# Mutating a nanobody against probable phospholipase A2 homolog 1

The target was probable phospholipase A2 homolog 1 from Mesangiospermae.

Target sequence: MPPRSPLLALVFLAAGVLSSATSPPPPPCSRSCAALNCDSVGIRYGKYCGVGWSGCDGEEPCDDLDACCRDHDHCVDKKGLMSVKCHEKFKNCMRKVKKAGKIGFSRKCPYEMAMATMTSGMDMAIMLSQLGTQKLEL

Starting nanobody, numbered sequentially along the chain: QVQLQESGGGLVQAGGSLRLSCKASGITISDYIMTWYRQAPGKERELVALISAKSVTFTVDSVKGRFTISRDNVQNTVYLEMNNLKPEDTAVYYCNALHEYSDDDYWGQGTQVTVSS

Here is the predicted structure of the unmutated complex.
């Protein structure tokens, strides 16, 4: 099993890339709602969505989608980055948010686009977790 | 100054097709998130389709398979191809440009699409 820190980066690379073009370096934790790179694995959404992007202790999520990301971060912290259950739970959370019909905090990253990007990242993470498990069995 | 000019709206029978255009001046659309919105009478403005600066596209479920967003960076123009039009697609359609890293937020004046049954 690879180190948890590199696997955490790989899963978030599938959901978003840790990058900042010419922007200032990000703070150690977030108190502000981000809406960056909505169309790529480098997505930073709300306070909790994105690789290396997490809210400061006690920060309320920016919206219901951001809350899904907070819960996913907690799930992965407990069960590990290879947990298909955590990733499926996150996809279910996003599906419920979409059905509720609310609008997210940012027009730069509408729920529909943010969810499509993050669903694609989770599908990749699930596939990699399953392929890695099968190859290890041989 | 920045201007987004929609065109291509009009009256069409159900099942018909239209192509909306949004020609931009004062900005380079390849740097922007380009979005089509629509607003029917008595309803809130709603997202229809989006194309990102990296040309990733999205359409909402109600128009998926019928509407396609695209852009021509040489002509500095965004398009919305609308096929199999339904009366519920009747609305004023607006082009919007957002910049990911600034507060730039530009709107066109809108173009009316009316779908008769």
């Amino acid at each position: 099993m690879p180190p948890r820190s590199p696997l955490l980066a790989l899963v978030f690379l599938a959901a978003g890339v840790l990058s900042s073009a010419t922007s200032p370096p990000p703070p150690p934790c977030s108190r502000s709602c981000a809406a960056l790179n909505c169309d790529s694995v480098g997505i930073r959404y709300g306070k909790y969505c994105g690789v290396g992007w997490s809210g400061c202790d006690g920060e309320e999520p920016c919206d219901d989608l951001d809350a899904c990301c907070r819960d996913h971060d907690h799930c992965v912290d407990k069960k590990g980055l290879m947990s298909v259950k955590c990733h499926e739970k996150f996809k279910n959370c996003m599906r419920k948010v979409k059905k509720a019909g609310k609008i997210g905090f940012s027009r730069k990253c509408p729920y529909e686009m943010a969810m499509a990007t993050m669903t694609s990242g989770m599908d990749m993470a699930i596939m990699l977790s399953q392929l890695g498990t099968q190859k290890l069995e041989l | 100054q920045v201007q987004l000019q929609e065109s291509g709206g009009g009256l069409v029978q159900a099942g018909g097709s239209l192509r909306l255009s949004c020609k931009a001046s004062g900005i380079t659309i390849s740097d922007y998130i380009m979005t089509w919105y629509r607003q029917a009478p008595g309803k809130e403005r709603e997202l229809v389709a989006l194309i990102s600066a990296k040309s990733v596209t999205f359409t909402v479920d109600s128009v998926k398979g019928r509407f396609t967003i695209s852009r021509d960076n040489v002509q500095n123009t965004v398009y919305l191809e609308m096929n199999n039009l339904k009366p519920e697609d009747t609305a004023v359609y607006y082009c919007n440009a957002l910049h990911e890293y600034s507060d730039d937020d530009y709107w066109g004046q809108g173009t009316q699409v009316t779908v008769s049954s």

Every structure and outcome here was computed, and none was measured in an assay.

## F58T

Binder Phe58, in CDR2, lay against target Glu112 and Met113. As a result of F58T, predicted affinity increased, and this mutant became the incumbent. Threonine kept both contacts and added a hydrogen bond to the backbone of target Glu112. A small polar side chain probably suited this helix surface better than the ring did.

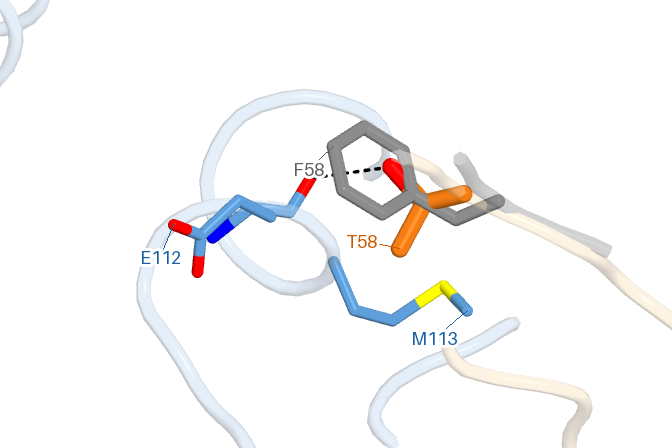
F58T beside target Glu112 and Met113, with the old side chain gray, the new one orange and target residues blue. Each close-up shows one of several predicted models, with close polar atoms joined by dashes; the text counts only contacts that most of the models share.

## S52Q, T57S and L98I

Binder Ser52 hydrogen-bonded to target Asp39, Thr57 grazed target Met113, and Leu98 in CDR3 rested on target Arg107 and Lys108. The modeled complex suggested that these mutations greatly loosened binding versus the incumbent. No reliable pose emerged, so contacts could not identify the cause.

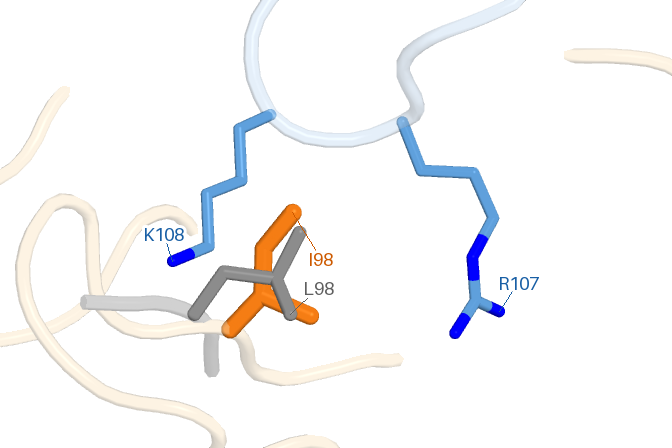
L98I beside target Arg107 and Lys108.

## L50Y, K54R and D105E

In CDR2, Leu50 touched target Pro110 and Lys54 paired with target Asp39, while Asp105 in CDR3 paired with target Arg107. From what the model said, the trio likely enhanced binding, and all three were carried forward.

Both salt bridges survived. Tyr50 still covered target Pro110, reached Met113 and hydrogen-bonded to the Lys108 backbone, though binder Asn96 lost its bond to target Arg107. Tyrosine's broad ring and hydroxyl offered a plausible explanation, but the mutation was not tested alone.

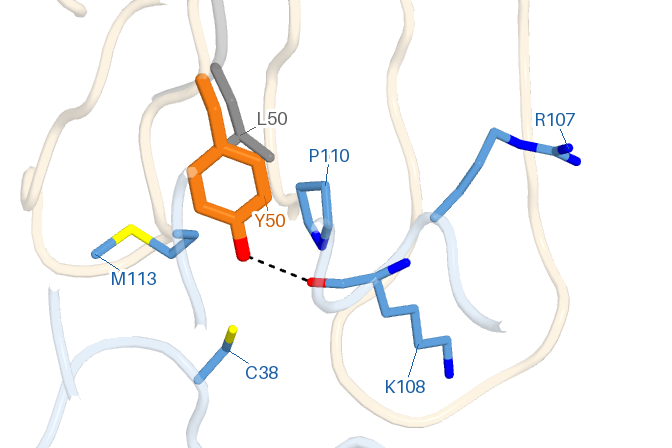
L50Y among target Lys108, Pro110 and Met113.

## R54E, V56R and S102D

Binder Arg54 formed a salt bridge with target Asp39, Val56 sat against target Asp39 and Met113, and Ser102 made a backbone hydrogen bond to target Lys108. Of the incumbent and this mutant, the better predicted binder was the incumbent, by far. The mutant could not be placed with confidence. Glu54 may have repelled target Asp39, though the other mutations could also have contributed.

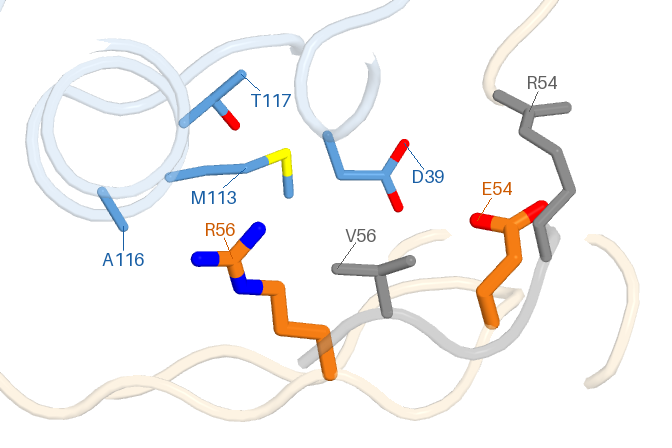
V56R and R54E near target Asp39, Met113, Ala116 and Thr117.

## I33M, Y50E and R54Y

Ile33 in CDR1 touched target Lys108, Tyr50 engaged target Lys108, Pro110 and Met113, and Arg54 paired with target Asp39. With these mutations, predicted binding suffered badly. There was no dependable pose to inspect, but losing an aromatic contact and a salt bridge together was a likely cause.

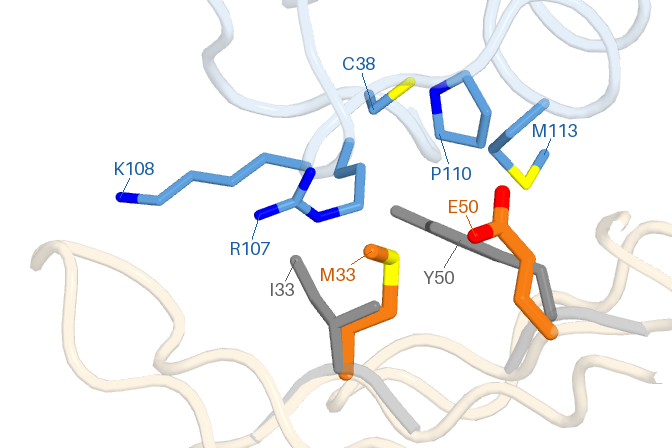
Y50E and I33M laid onto the incumbent's pose, near target Lys108, Pro110 and Met113.

## I33K, Y50L and L98F

Binder Ile33, Tyr50 and Leu98 all met target Lys108, with Leu98 also touching target Arg107. As a result of these mutations, computed affinity fell sharply.

Lys33 bonded to the backbone of target Arg107, but Leu50 kept only target Met113 and Phe98 only target Lys108. Binder Thr58 also lost its hydrogen bond. The new contacts apparently could not repay these losses, and an added positive charge beside a basic loop may have hurt too.

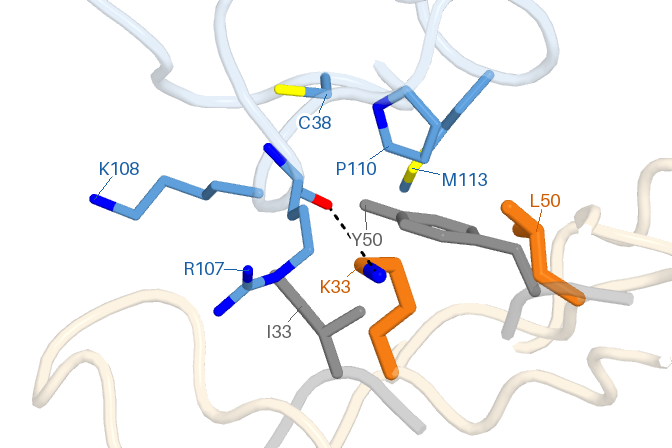
Y50L and I33K around target Arg107, Lys108, Pro110 and Met113.

## S102T

Ser102 in CDR3 made a backbone hydrogen bond to target Lys108. The modeled complex suggested that S102T left binding about the same, so the incumbent stayed. Thr102 made no lasting contact, but binder Asp103 gained a salt bridge with target Lys108, perhaps offsetting the loss.

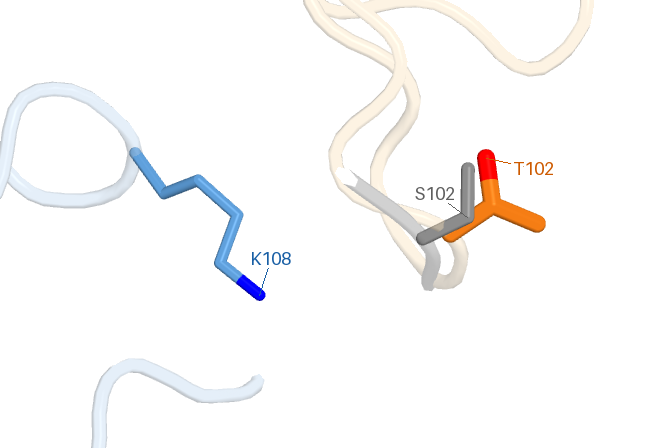
S102T beside target Lys108.

## S52N

Binder Ser52 nestled against target Asp39 and hydrogen-bonded to it. According to the model, S52N likely diminished binding. Asparagine lost that partner and only brushed target Pro110 and Met113. Although an amide can donate hydrogen bonds, this spot seemed to need the short reach of serine's hydroxyl.

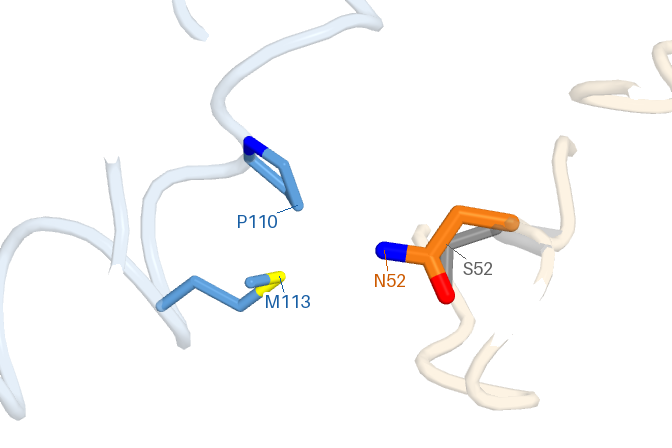
S52N near target Pro110 and Met113, with the incumbent laid onto the mutant's pose.

## Y50R, R54I and S102T

Binder Tyr50 and Ser102 both hydrogen-bonded to target Lys108, and Arg54 paired with target Asp39. Between this mutant and the incumbent, the prediction strongly favored the incumbent. The mutant's pose was uncertain. Since S102T alone had been neutral, suspicion fell on the lost ring at 50 and the lost charge at 54.

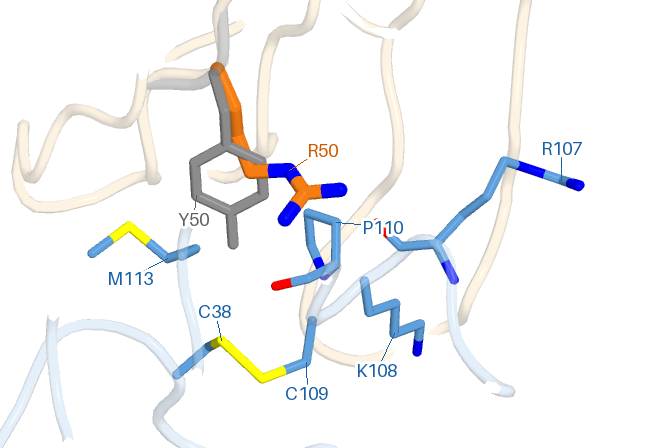
Y50R laid onto the incumbent's pose, near target Arg107, Lys108, Pro110 and Met113.

## T58R, L98M and E105D

Binder Thr58 bonded to the backbone of target Glu112, Leu98 lay on target Arg107 and Lys108, and Glu105 paired with that arginine. With this set, predicted binding was essentially unaffected, and the incumbent remained. Each replacement preserved those interactions, and Arg58 also reached target Ala116. These positions seemed to tolerate other side chains that did the same jobs.

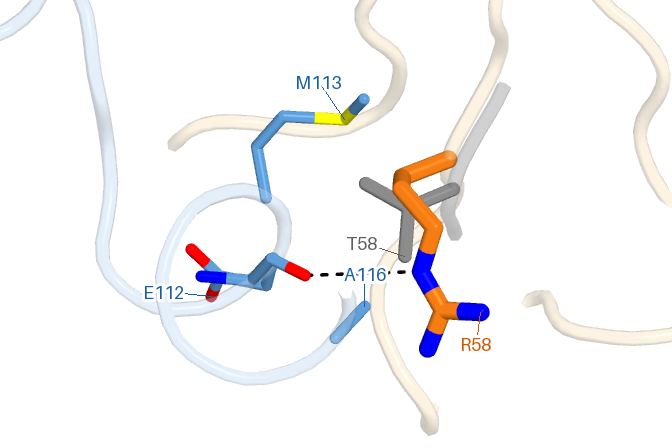
T58R beside target Glu112, Met113 and Ala116.

## Y50P

Binder Tyr50 covered target Pro110 and Met113 and bonded to the backbone of target Lys108. As a result of Y50P, predicted affinity dropped steeply. Proline kept both packing partners, but the hydrogen bond vanished, as did the one from binder Thr58. This supported a role for the hydroxyl, although proline may also have strained the binder's backbone.

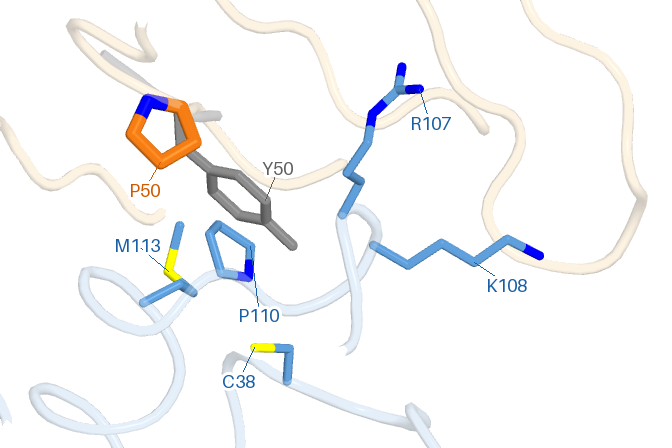
Y50P among target Lys108, Pro110 and Met113.

## I29F, A53I and L98I

Binder Ile29 and Ala53 had no stable contact with the target, while Leu98 leaned on target Arg107 and Lys108. The modeled complex suggested that the combination tightened binding, and it became the incumbent.

Phe29 and Ile53 still made no stable contact, and Ile98 kept leucine's partners, so direct contacts did not explain the gain. Elsewhere, binder Val60 met target Glu112, Glu100 bonded to the backbone of target Asn37, and Asp103 paired with target Lys108, while Ser102 lost its bond. The loops may have settled differently, but no single mutation could be credited.

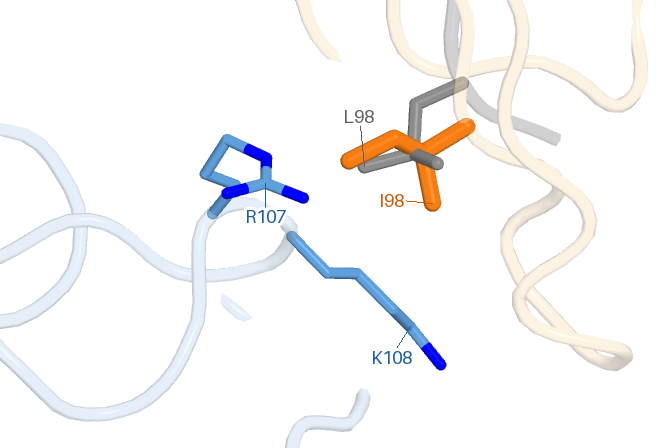
L98I next to target Arg107 and Lys108.

## I98K

Binder Ile98 rested against target Arg107 and Lys108. From what the model said, I98K likely weakened binding greatly. No trustworthy pose remained. The long stems of arginine and lysine can pack against a hydrophobic residue, whereas their charged tips would probably repel another lysine.

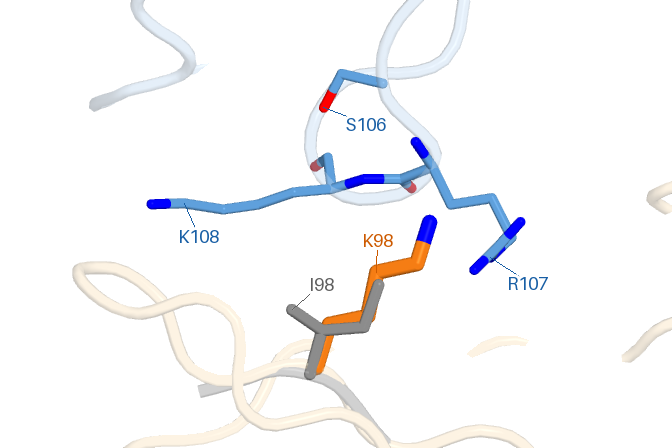
I98K laid onto the incumbent's pose, near target Ser106, Arg107 and Lys108.

## S52D

Binder Ser52 still hydrogen-bonded to target Asp39. Of the incumbent and the S52D mutant, the incumbent was predicted to bind far better.

Asp52 merely skimmed target Pro110 and Met113, and the pose shifted. Binder Ile33 and Thr35 met target Arg107, while binder Leu47 lost its packing and Tyr50 its hydrogen bond. Repulsion between two carboxylates could explain why aspartate fared worse than the similarly sized asparagine had.

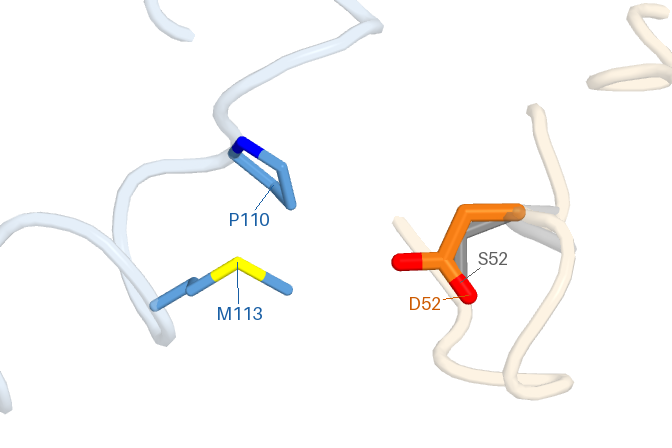
S52D near target Pro110 and Met113, with the incumbent laid onto the mutant's pose.

## Y50L, T58V and I98V

Binder Tyr50 spanned target Lys108, Pro110 and Met113, Thr58 by now simply lay against target Glu112 and Met113, and Ile98 touched target Arg107 and Lys108. With these mutations, modeled binding suffered. Val58 kept both partners, but Leu50 retained only target Pro110 and Val98 only target Lys108. Shorter reach at 50 and 98 was the likely cost.

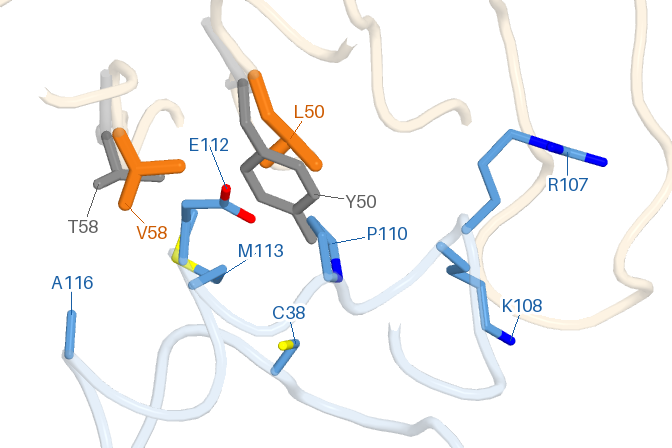
Y50L and T58V near target Lys108, Pro110, Glu112 and Met113.

## I33Y, T58R and I98D

Binder Ile33 grazed target Lys108, Thr58 touched target Glu112 and Met113, and Ile98 lay across target Arg107 and Lys108. As a result of these mutations, predicted affinity decreased greatly. Without a credible pose, the cause stayed open. Arg58 had been tolerated in another combination, which pointed toward extra bulk at 33 or lost hydrophobic packing at 98, despite aspartate's complementary charge.

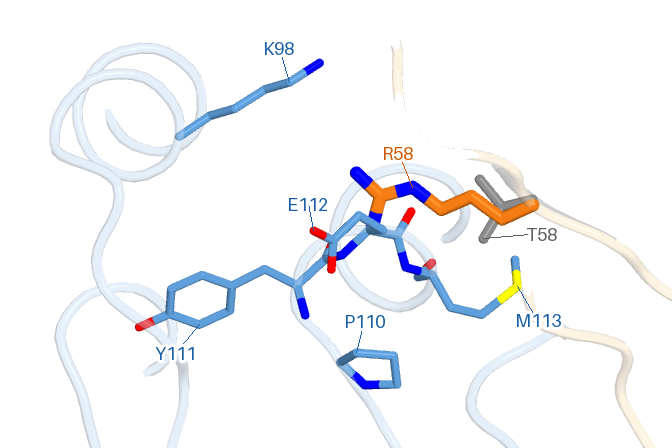
T58R laid onto the incumbent's pose, near target Lys98, Glu112 and Met113.

## I33Y, I98V and Y101F

Binder Ile33 and Tyr101 only brushed target Lys108, while Ile98 contacted both it and target Arg107. The modeled complex suggested that this set loosened binding versus the incumbent.

Tyr33 settled against target Cys38 and Lys108, and Phe101 stayed peripheral. However, Val98 again failed to reach target Arg107, and binder Glu100 lost its bond to target Asn37. Those losses may have outweighed the new packing.

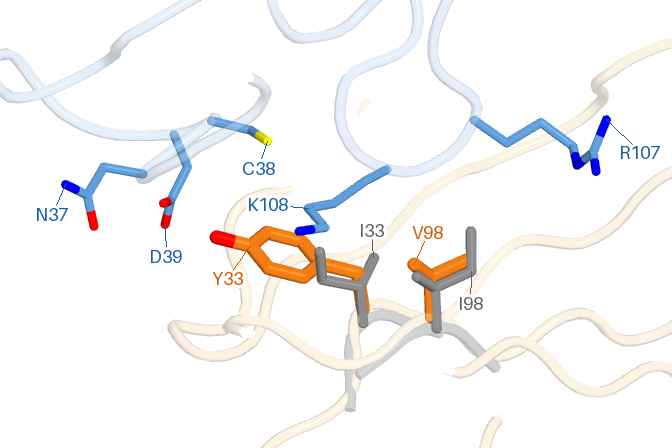
I33Y and I98V near target Cys38, Arg107 and Lys108.

## D103W

Asp103 in CDR3 formed a salt bridge with target Lys108. According to the model, D103W likely diminished binding severely. No convincing pose was found. Earlier incumbents had managed without this bridge, so tryptophan's bulk may have mattered alongside the lost charge.

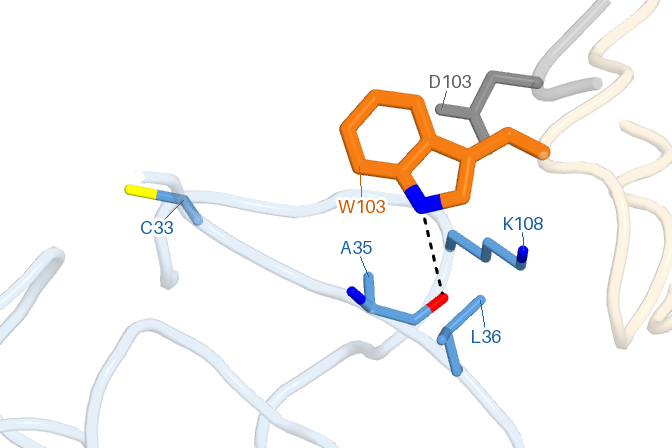
D103W near target Cys33, Ala35, Leu36 and Lys108.

## The best design and what this target favors

The best design carried I29F, L50Y, A53I, K54R, F58T, L98I and D105E. It had a confidently modeled interface and was predicted to bind far better than the start.

Final sequence: QVQLQESGGGLVQAGGSLRLSCKASGITFSDYIMTWYRQAPGKERELVAYISIRSVTTTVDSVKGRFTISRDNVQNTVYLEMNNLKPEDTAVYYCNAIHEYSDDEYWGQGTQVTVSS

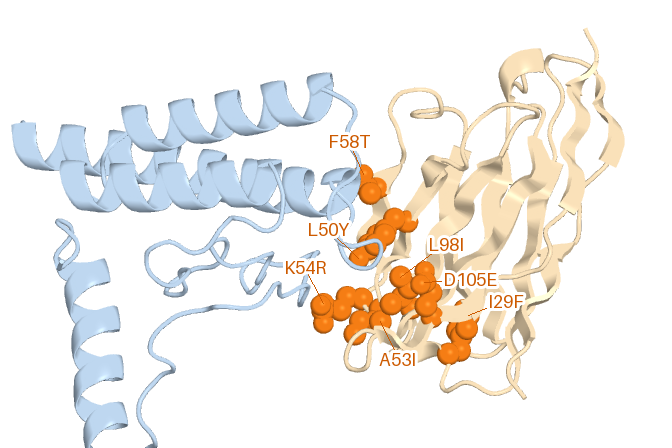
The final complex, with the target pale blue, the binder pale orange and side chains that differ from the start as orange spheres.

At the target's basic Arg107 and Lys108, the predictions favored hydrophobic packing flanked by acids. Binder position 98 suited isoleucine, leucine or methionine, each able to reach both residues, while binder Asp103 and Glu105 supplied salt bridges and Glu100 added hydrogen bonds.

At target Asp39, they favored a small hydrogen-bond donor and a positive charge, provided by binder Ser52 and Arg54, with Val56 packed alongside. Tyrosine at binder position 50 linked the target's Lys108 backbone, Pro110 and Met113. Threonine was preferred to phenylalanine at binder position 58, and framework Asp61 paired with target Lys98.

The clearest things to avoid in the binder, each predicted to weaken binding on its own, were proline at 50, asparagine or aspartate at 52, lysine at 98 and tryptophan at 103. The predictions also disfavored other replacements of Tyr50, loss of the positive charge at 54 and valine at 98, though that evidence came only from combined mutations.